# Two helices against a Vta1/callose synthase N-terminal domain protein

## How does the starting design sit on its target?

The target is a plant protein, the Vta1/callose synthase N-terminal domain-containing protein from Mesangiospermae. The binder is a minibinder of 74 residues. Both structures and outcomes here are computed predictions; nothing has been measured in an assay.

Target sequence: MANDNEPAKLLLPYLQRADELQKHEPLVAYYCRLYAMERGLKIPQSDRTKTTNSLLVSLMKQLEKDKKSTQVGPEDNLYLEGFALNVFGKADKQDRAGRADLNTAKTFYAASIFFEILNQFGPVQPDLEQKQKYAAWKAADIRKALKEGRKPVAGPPAGDEDLSVPLSSPRSWDY

Starting binder sequence: MDEQIRRYLRILRELARELFESIERFLRFMENGDGGDEETEEEREDIAEDIVLLALMINMRLSELRFVVRQSRR

Co-folded model of the target and the binder:
């Protein structure tokens, strides 16, 4: 009950990806946490709980520590872009081959998060924005099919129905 | 490159605005002098922590801007 409206939950998608990547992709983990910190600071003080404020303090300490060991550079946006595209491509390949499973959905969701954090470098190009939305939608579509006991439909929506492509939240915890 | 510099400057401007507002809010608590109340003291401390967090975020974004500016000179 006390956690139903916890504002810190807004930050979990980014922090969970950072934790998963800490050992193998520390630069991506760093920018996930930096993006989360900026979003957390935009939560109005009147809406924050003690839990939210404590998380922001802890997150800032983590960022200060990681900055000392992380080689931040002027082309980091390109590195993260390539990383997001690589994660997307792995899920897209499985999906188009008709082999989408729960892991495919999780990988599409992760890709949507990695595309989202690119916004901290400035507006993303329309192509990347479309991939972000597609990845979030495919993650949900695959999960829905699996929950209903159906085989996920491979690839993007059929031709003429493209104009009615569903828009879904990329931050849904149920995916 | 000029567009990338402009984006960092916009980020910094927003952080600076939030920092200014937090300082103004803290100063107002000092002027009201509510003294002794646990909720008032906790709220004041939360505002002070925000001031620190915003300053640290500005420092991190300045480091990134420095790299971008150096690249544009090469």

The modelled binder meets the target with two helices. Helix 2 makes most of the contacts. Its Leu53, Leu56, Met57 and Met60 lie against a largely greasy patch on the target's helices, which includes Leu34, Met37, Leu41, Leu56, Val57, Met60 and Leu63. Around that patch the contacts are more polar: the binder's Glu42 pairs with the target's Lys50, Asp50 with Arg48, and Arg61 with Glu38. Near the end of helix 2, Phe67 and Gln71 rest on Pro74 in a target loop. Helix 1 contributes less, with Arg7 against the target's Phe121 and Gly122.

Each mutant below is compared with the best design so far, and replaces it only if it is predicted to be better.

## Gln4 to Arg

What happens when Gln4, near the start of helix 1, becomes a longer, positively charged arginine?

The mutant shows a predicted gain and becomes the best design so far. Gln4 only grazes the target's Pro74 and Asn77. Arg4 hydrogen-bonds to the backbone of Pro74 and to Asn77, and also rests against Asn77. Elsewhere, the binder's Arg7 picks up a hydrogen bond to the backbone of Asn119, and Ile11 now touches Glu38. A likely reason is reach: the longer side chain can make polar contacts that glutamine does not.

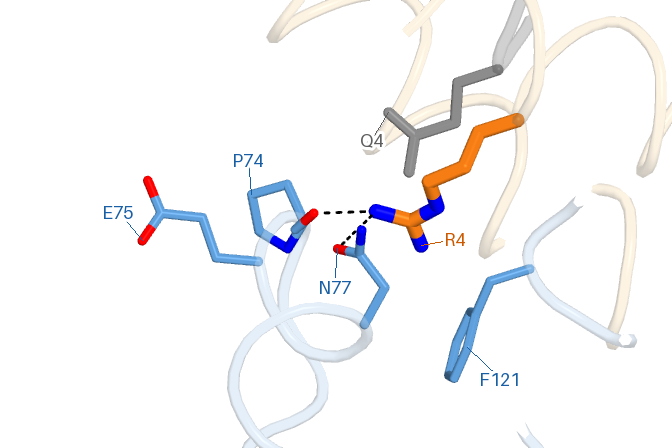
Gln4 to Arg in close-up, with the old side chain in gray, the new one in orange and the target's Pro74, Glu75, Asn77 and Phe121 in blue. These views use one predicted model apiece and draw its polar contacts as dashes; some don't hold up in repeat predictions, and the text doesn't count them.

## Met60 to Phe

Can an aromatic ring replace the flexible Met60 of helix 2, in the middle of the greasy patch?

This edit brings a predicted gain, and Phe60 is carried forward. The binder's Met60 touches the target's Tyr30, Leu34, Leu63 and Lys67. Phe60 keeps Leu34 and Leu63, and adds the target's own Met60 and Glu64 while giving up Tyr30 and Lys67. The number of neighbors hardly changes, so the gain may come from a bulky, nonpolar ring suiting these mostly nonpolar surroundings.

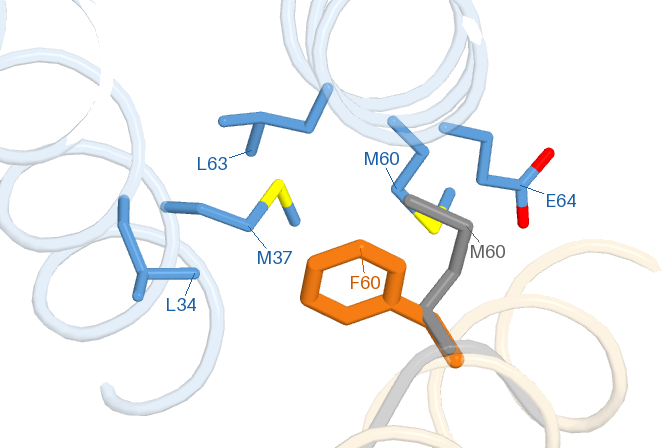
Met60 to Phe, with the old binder laid onto the new pose and the target's Leu34, Met37, Met60, Leu63 and Glu64 drawn.

## Arg25 to Tyr with Leu53 to Tyr

What if two tyrosines go in together, one for Arg25 on helix 1 and one for Leu53 on helix 2?

The result is a large predicted loss, so the best design so far stands. Beforehand, Arg25 makes only slight contact with the target's Gln45, while Leu53 nestles against Val57 and Met60. With both edits in place, the model no longer places the binder reliably, so there are no new contacts to interpret. This pair alone cannot say which tyrosine is responsible.

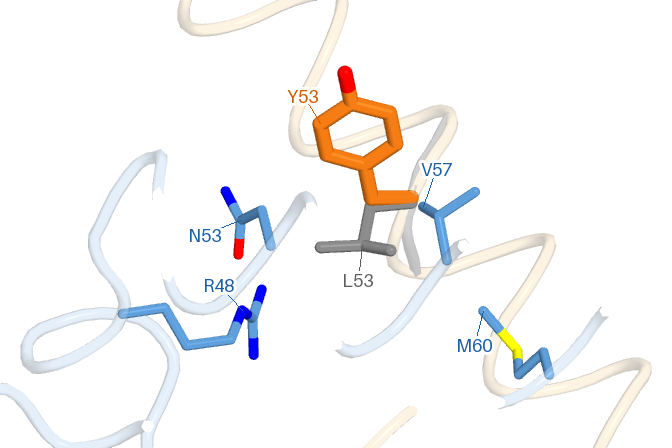
Leu53 to Tyr, with the mutant laid onto the earlier design's pose and the target's Arg48, Asn53, Val57 and Met60 drawn.

## Arg7 to His

How does helix 1 fare when the charged Arg7 gives way to the smaller, aromatic histidine?

It fares better: a predicted gain, and His7 is kept. Arg7 forms a salt bridge with the target's Glu38, but it also sits close to Lys42, which carries the same positive charge. His7 gives up the salt bridge. It hydrogen-bonds to the backbone of Asn119 and Gln120, and lies against Gln120, Phe121 and Gly122. Relief from the clash of like charges, together with the new contact with Phe121, may outweigh the lost pairing.

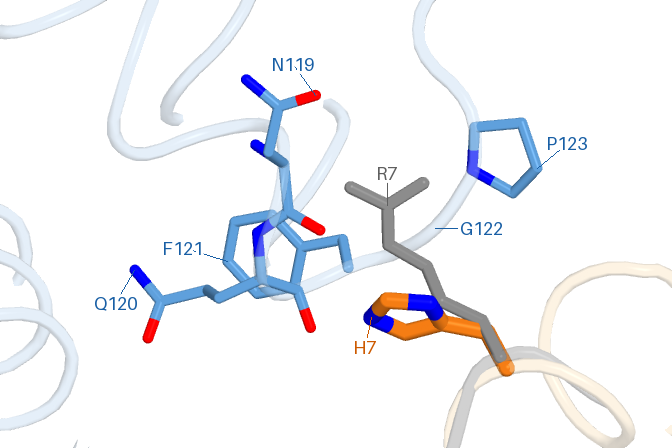
Arg7 to His, with the old binder laid onto the new pose and the target's Asn119, Gln120, Phe121, Gly122 and Pro123 drawn.

## Glu14 to Phe with Phe67 to Gln

What does a double edit do when it puts a phenylalanine at position 14 of helix 1 and removes one from position 67 of helix 2?

Together the edits give a predicted gain, and both are carried forward. Glu14 only skims the target's Lys42, whereas Phe14 rests firmly against it. At the other site, Phe67 covers Val72, Gly73 and Pro74 in the target's loop; Gln67 keeps the last two and drops Val72. His7 also loses its contact with Gln120, and Leu53 its contact with Leu41. No mutant here separates the two edits, so neither can claim the credit.

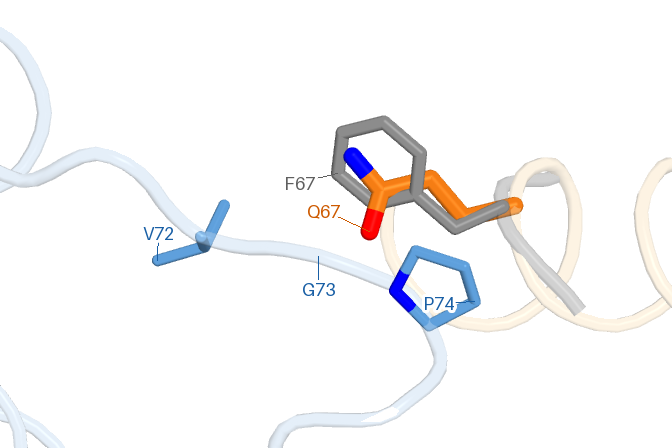
Phe67 to Gln in close-up, with the target's Val72, Gly73 and Pro74 drawn.

## Glu3 to Pro with Glu21 to Gln

Do two acidic residues of helix 1 matter, if Glu3 becomes proline and Glu21 becomes glutamine?

Apparently not much: the prediction is about level, and the best design so far stays. Glu3 has only a light touch on the target's Pro123, which Pro3 loses. Position 21 has no lasting contact with either residue. Arg4 gains a contact with Phe121. With so little at stake at either site, a level result is unsurprising, though small opposing effects could be hidden in the pair.

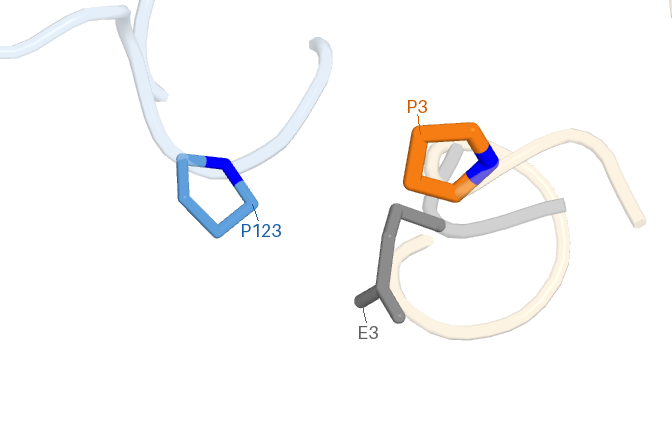
Glu3 to Pro in close-up, with the target's Pro123 drawn.

## Glu3 to Pro with Ser22 to Tyr

What if the same proline is paired with a large aromatic residue in place of Ser22, further along helix 1?

Again there is no clear predicted change, and neither edit is adopted. Ser22 hydrogen-bonds to the target's Gln45. Tyr22 lies against Gln45 instead and hydrogen-bonds to Arg48. Pro3 once more loses the slight touch on Pro123, while Arg4 gains Phe121. One polar contact seems to stand in for another at position 22, which may be why the prediction holds steady.

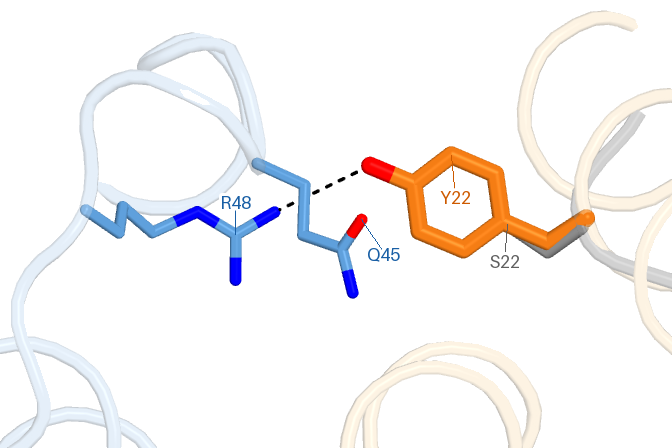
Ser22 to Tyr in close-up, with the target's Gln45 and Arg48 drawn.

## Leu53 to Ile

Is leucine special at position 53 of helix 2, or will isoleucine, of the same size and just as greasy, do as well?

Isoleucine brings a predicted loss, so Leu53 remains. The contacts do not explain why. Leu53 touches the target's Met37, Leu56, Val57 and Met60, and Ile53 keeps all four and adds Leu41. Phe14 also gains Leu41, while Ser63 loses its hydrogen bond to Lys67. The two side chains differ in shape, so the fit may suffer in a way that a list of neighbors does not show.

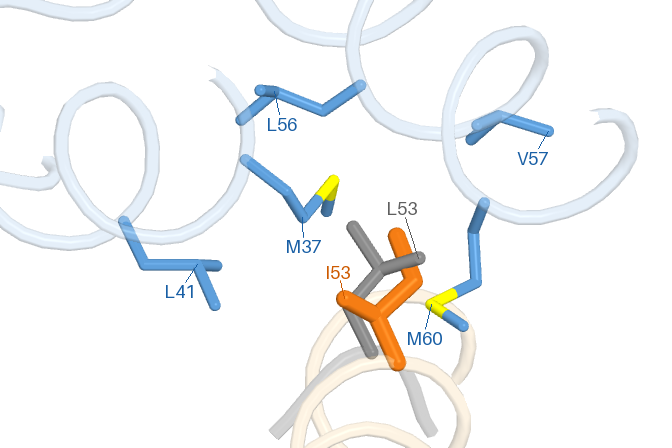
Leu53 to Ile in close-up, with the target's Met37, Leu41, Leu56, Val57 and Met60 drawn.

## Leu56 to Arg

Could an arginine at position 56 of helix 2 profit from the target's acidic Glu64 nearby?

It does find Glu64, yet the mutant suffers a large predicted loss and is set aside. Leu56 rests on the target's Met60 and Glu64. Arg56 still touches Met60 and forms a salt bridge with Glu64. Meanwhile Arg61 loses its hydrogen bond to Gln120, and Gln67 loses Gly73 and Pro74. The new charge pair probably does not repay the cost of placing a charged group beside nonpolar Met60 and disturbing its neighbors.

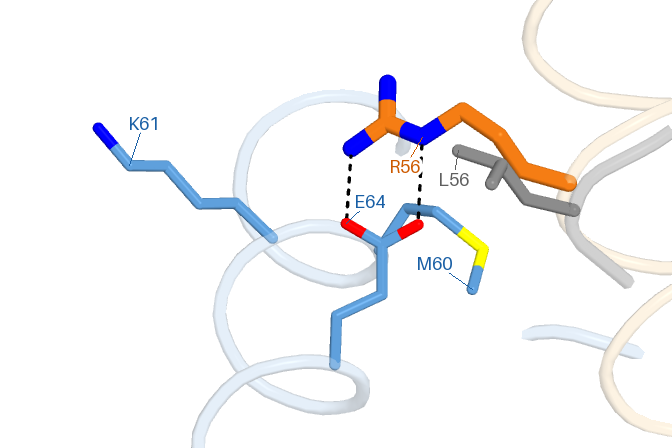
Leu56 to Arg in close-up, with the target's Met60, Lys61 and Glu64 drawn.

## Arg61 to Ile

What if Arg61 of helix 2 trades its charge for a greasy isoleucine?

A large predicted loss follows, and Arg61 stays. Arg61 rests on the target's Leu34, forms a salt bridge with Glu38 and hydrogen-bonds to Gln120. Ile61 has only Leu41 to lean on, and the whole pose shifts. Arg4 gives up its hydrogen bonds to Pro74 and Asn77 for a contact with Phe121, and His7 exchanges the backbone of Asn119 for Glu38. The likely reason is that a nonpolar side chain cannot replace arginine's charge pairing and hydrogen bond.

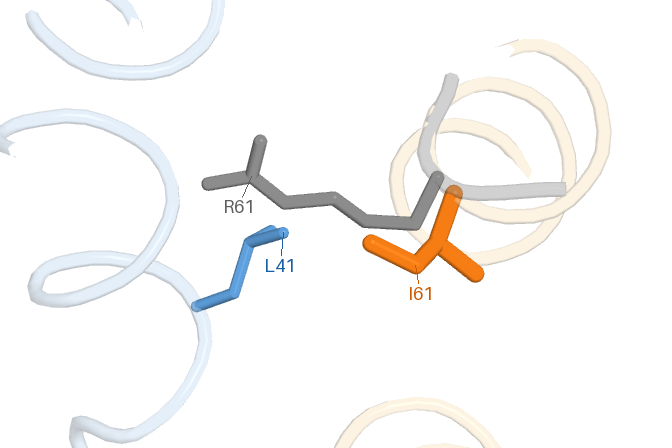
Arg61 to Ile, with the old binder laid onto the new pose and the target's Leu41 drawn.

## Phe14 to Trp

Does a still larger aromatic residue at position 14 of helix 1 change anything?

Nothing clear: the prediction is about level, and Phe14 is retained. Phe14 rests on the target's Lys42, and Trp14 does the same while also reaching Leu41. The extra contact brings no visible benefit, perhaps because both side chains cover Lys42 in a similar way.

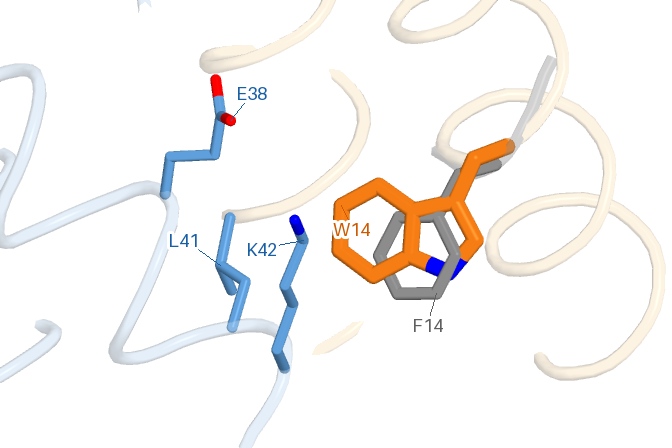
Phe14 to Trp in close-up, with the target's Glu38, Leu41 and Lys42 drawn.

## Arg61 to Ser

If isoleucine is one test of position 61, what does a small, polar serine show?

It shows another large predicted loss, and Arg61 stays. Ser61 just reaches the target's Leu41, and the contacts with Leu34, Glu38 and Gln120 all go. The pose shifts again. Arg4 now pairs with Glu38 and hydrogen-bonds to the backbone of Gln120, but it leaves Pro74 and Asn77. Like isoleucine, serine lacks the positive charge to pair with Glu38 from position 61, which probably matters in both mutants.

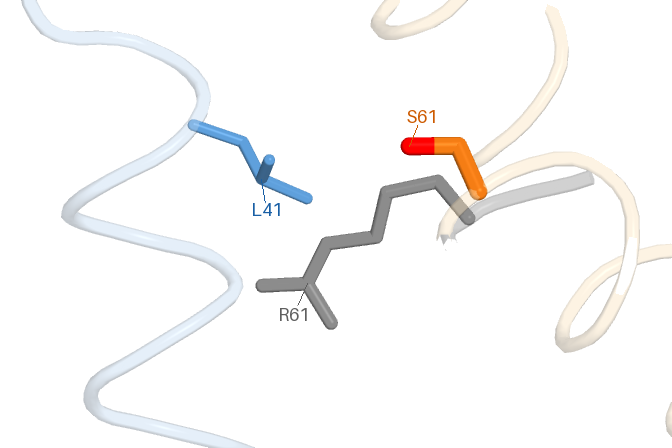
Arg61 to Ser, with the old binder laid onto the new pose and the target's Leu41 drawn.

## Leu53 to Tyr

What does tyrosine do at position 53 when Arg25 is left alone?

By itself it gives a large predicted loss, and Leu53 is kept. Leu53 has its four nonpolar neighbors, Met37, Leu56, Val57 and Met60; with Tyr53 the model again finds no dependable placement. This edit is therefore enough to account for a loss as severe as that of the earlier double mutant. The bulkier side chain, with its polar hydroxyl, probably does not fit among those neighbors.

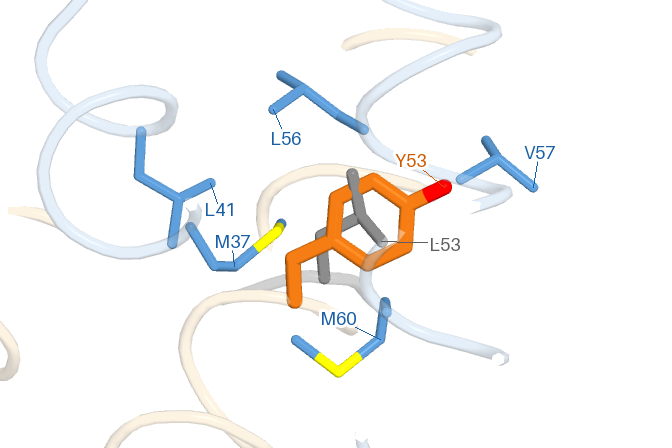
Leu53 to Tyr in close-up, with the target's Met37, Leu41, Leu56, Val57 and Met60 drawn.

## Arg25 to Ser

How much does Arg25 of helix 1 contribute, if a short serine takes its place?

Little that the prediction can detect: the two designs come out about even, and Arg25 stays. Arg25 hydrogen-bonds to the target's Gln45, while Ser25 has no lasting contact. That single polar contact seems to be worth little, perhaps because Gln45 also has partners in Ser22 and Asp50.

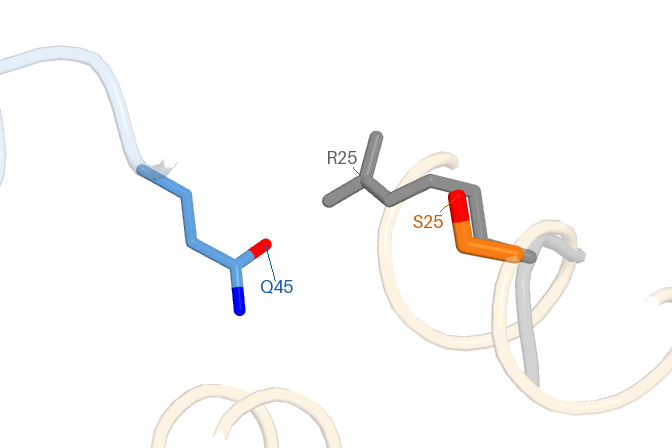
Arg25 to Ser in close-up, with the target's Gln45 drawn.

## Ser72 to Ala

Does a small edit near the end of helix 2, Ser72 to alanine, register at all?

It makes no real predicted difference, and Ser72 remains. Neither side chain has a lasting contact with the target, so there is little here for the edit to alter.

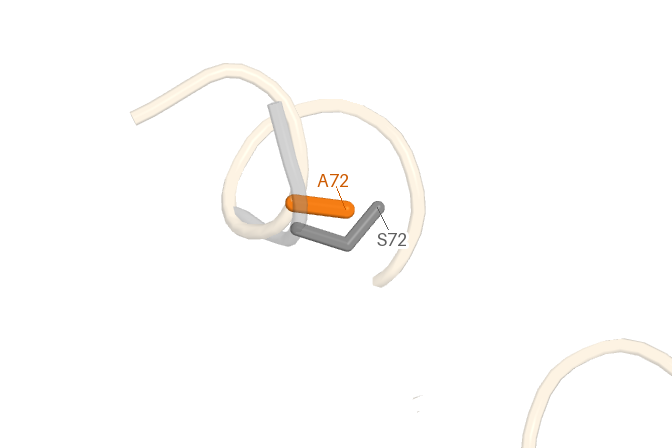
Ser72 to Ala in close-up, with no target residue close enough to be drawn.

## Glu42 to Gln

What is the charge on Glu42 of helix 2 worth, if glutamine keeps the size but removes the charge?

Not much, it seems: the prediction stays about the same, and Glu42 is kept. Glu42 forms a salt bridge with the target's Lys50, while Gln42 merely brushes it. Losing the pair costs nothing visible, so this salt bridge probably adds little to predicted binding.

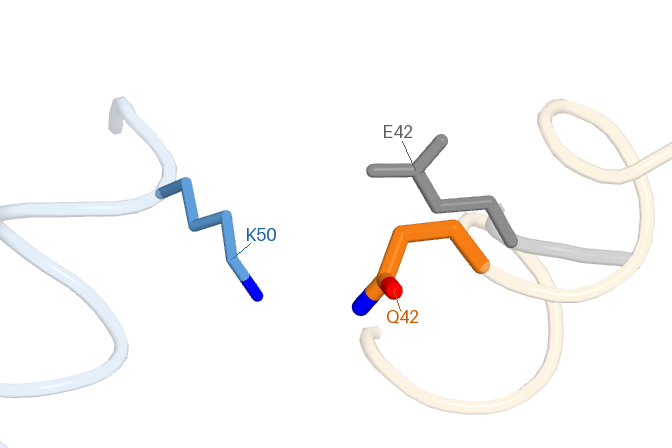
Glu42 to Gln in close-up, with the target's Lys50 drawn.

## Asp50 to Gln

Will Asp50 of helix 2, which faces the target's Gln45 and Arg48, tolerate the same loss of charge?

It does, with no clear predicted change, and Asp50 stays. Asp50 touches and hydrogen-bonds to Gln45, and forms a salt bridge with Arg48. Gln50 still touches Gln45 and hydrogen-bonds to Arg48. A polar link to Arg48 survives without the charge, which may be enough here.

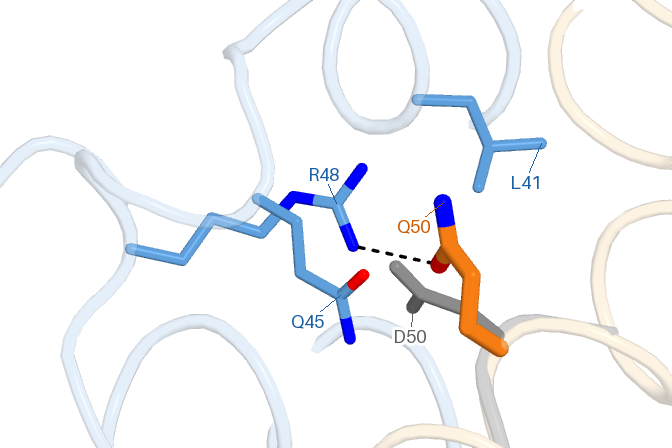
Asp50 to Gln in close-up, with the target's Leu41, Gln45 and Arg48 drawn.

## Phe60 to Gln

And what if Phe60, in the greasy patch, becomes a polar glutamine?

The mutant takes a large predicted loss, and Phe60 stays. Phe60 touches the target's Tyr30, Leu34, Met60, Leu63, Glu64 and Lys67. With Gln60, the model cannot settle on a trustworthy position for the binder. A polar side chain is probably a poor match for a site with so many nonpolar neighbors.

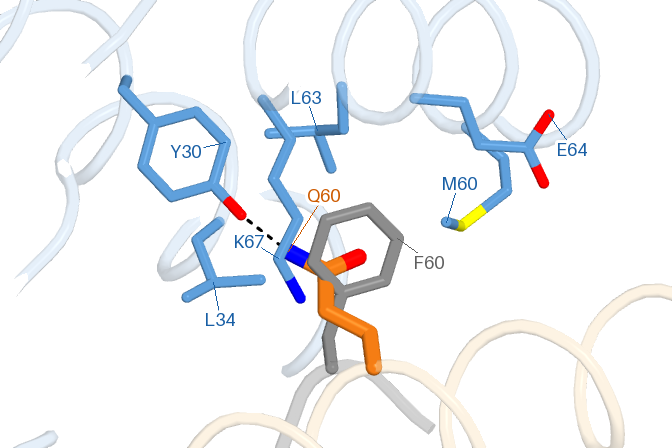
Phe60 to Gln in close-up, with the target's Tyr30, Leu34, Met60, Leu63, Glu64 and Lys67 drawn.

## Which design comes out best?

The overall best is the starting design with five edits: Gln4 to Arg, Arg7 to His, Glu14 to Phe, Met60 to Phe and Phe67 to Gln. It is predicted to be far better than the start, and its modelled interface is a confident one.

Final binder sequence: MDERIRHYLRILRFLARELFESIERFLRFMENGDGGDEETEEEREDIAEDIVLLALMINFRLSELRQVVRQSRR

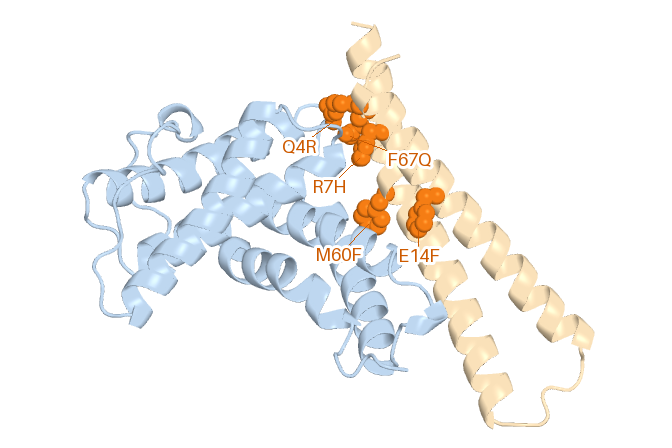
The whole final complex, with the target in pale blue, the binder in pale orange and the side chains that differ from the start shown as orange spheres.

## What does this target want from a binder?

The predictions favor a nonpolar core on helix 2. Position 53 wants leucine: isoleucine is predicted to be worse, and tyrosine far worse. Position 56 favors leucine over arginine, even though arginine finds a salt bridge. Position 60 wants a large nonpolar side chain, with phenylalanine ahead of methionine and glutamine far behind. Met57 sits in the same patch, but was never varied.

Beside that core, position 61 calls for arginine, which pairs with the target's Glu38 and reaches Gln120. Neither a greasy nor a small polar replacement is predicted to hold the pose.

On helix 1, the predictions favor arginine at position 4, near the target's Pro74 and Asn77, and histidine rather than arginine at position 7, near Lys42 and Phe121. An aromatic residue at position 14 looks suitable, and phenylalanine and tryptophan come out level. Its gain over glutamate, however, arrived together with glutamine at position 67, so the share of each is unknown.

Polar contacts at the edge appear more forgiving. Single edits at positions 25, 42 and 50 change little, even where a hydrogen bond or salt bridge is lost. Positions 3, 21 and 22 also look tolerant, though they were tested only in pairs. What to avoid, then, is polarity or charge in the greasy core, and the loss of arginine at position 61. A new contact is not proof of a better design: at positions 53 and 56, mutants gain contacts and are still predicted to lose.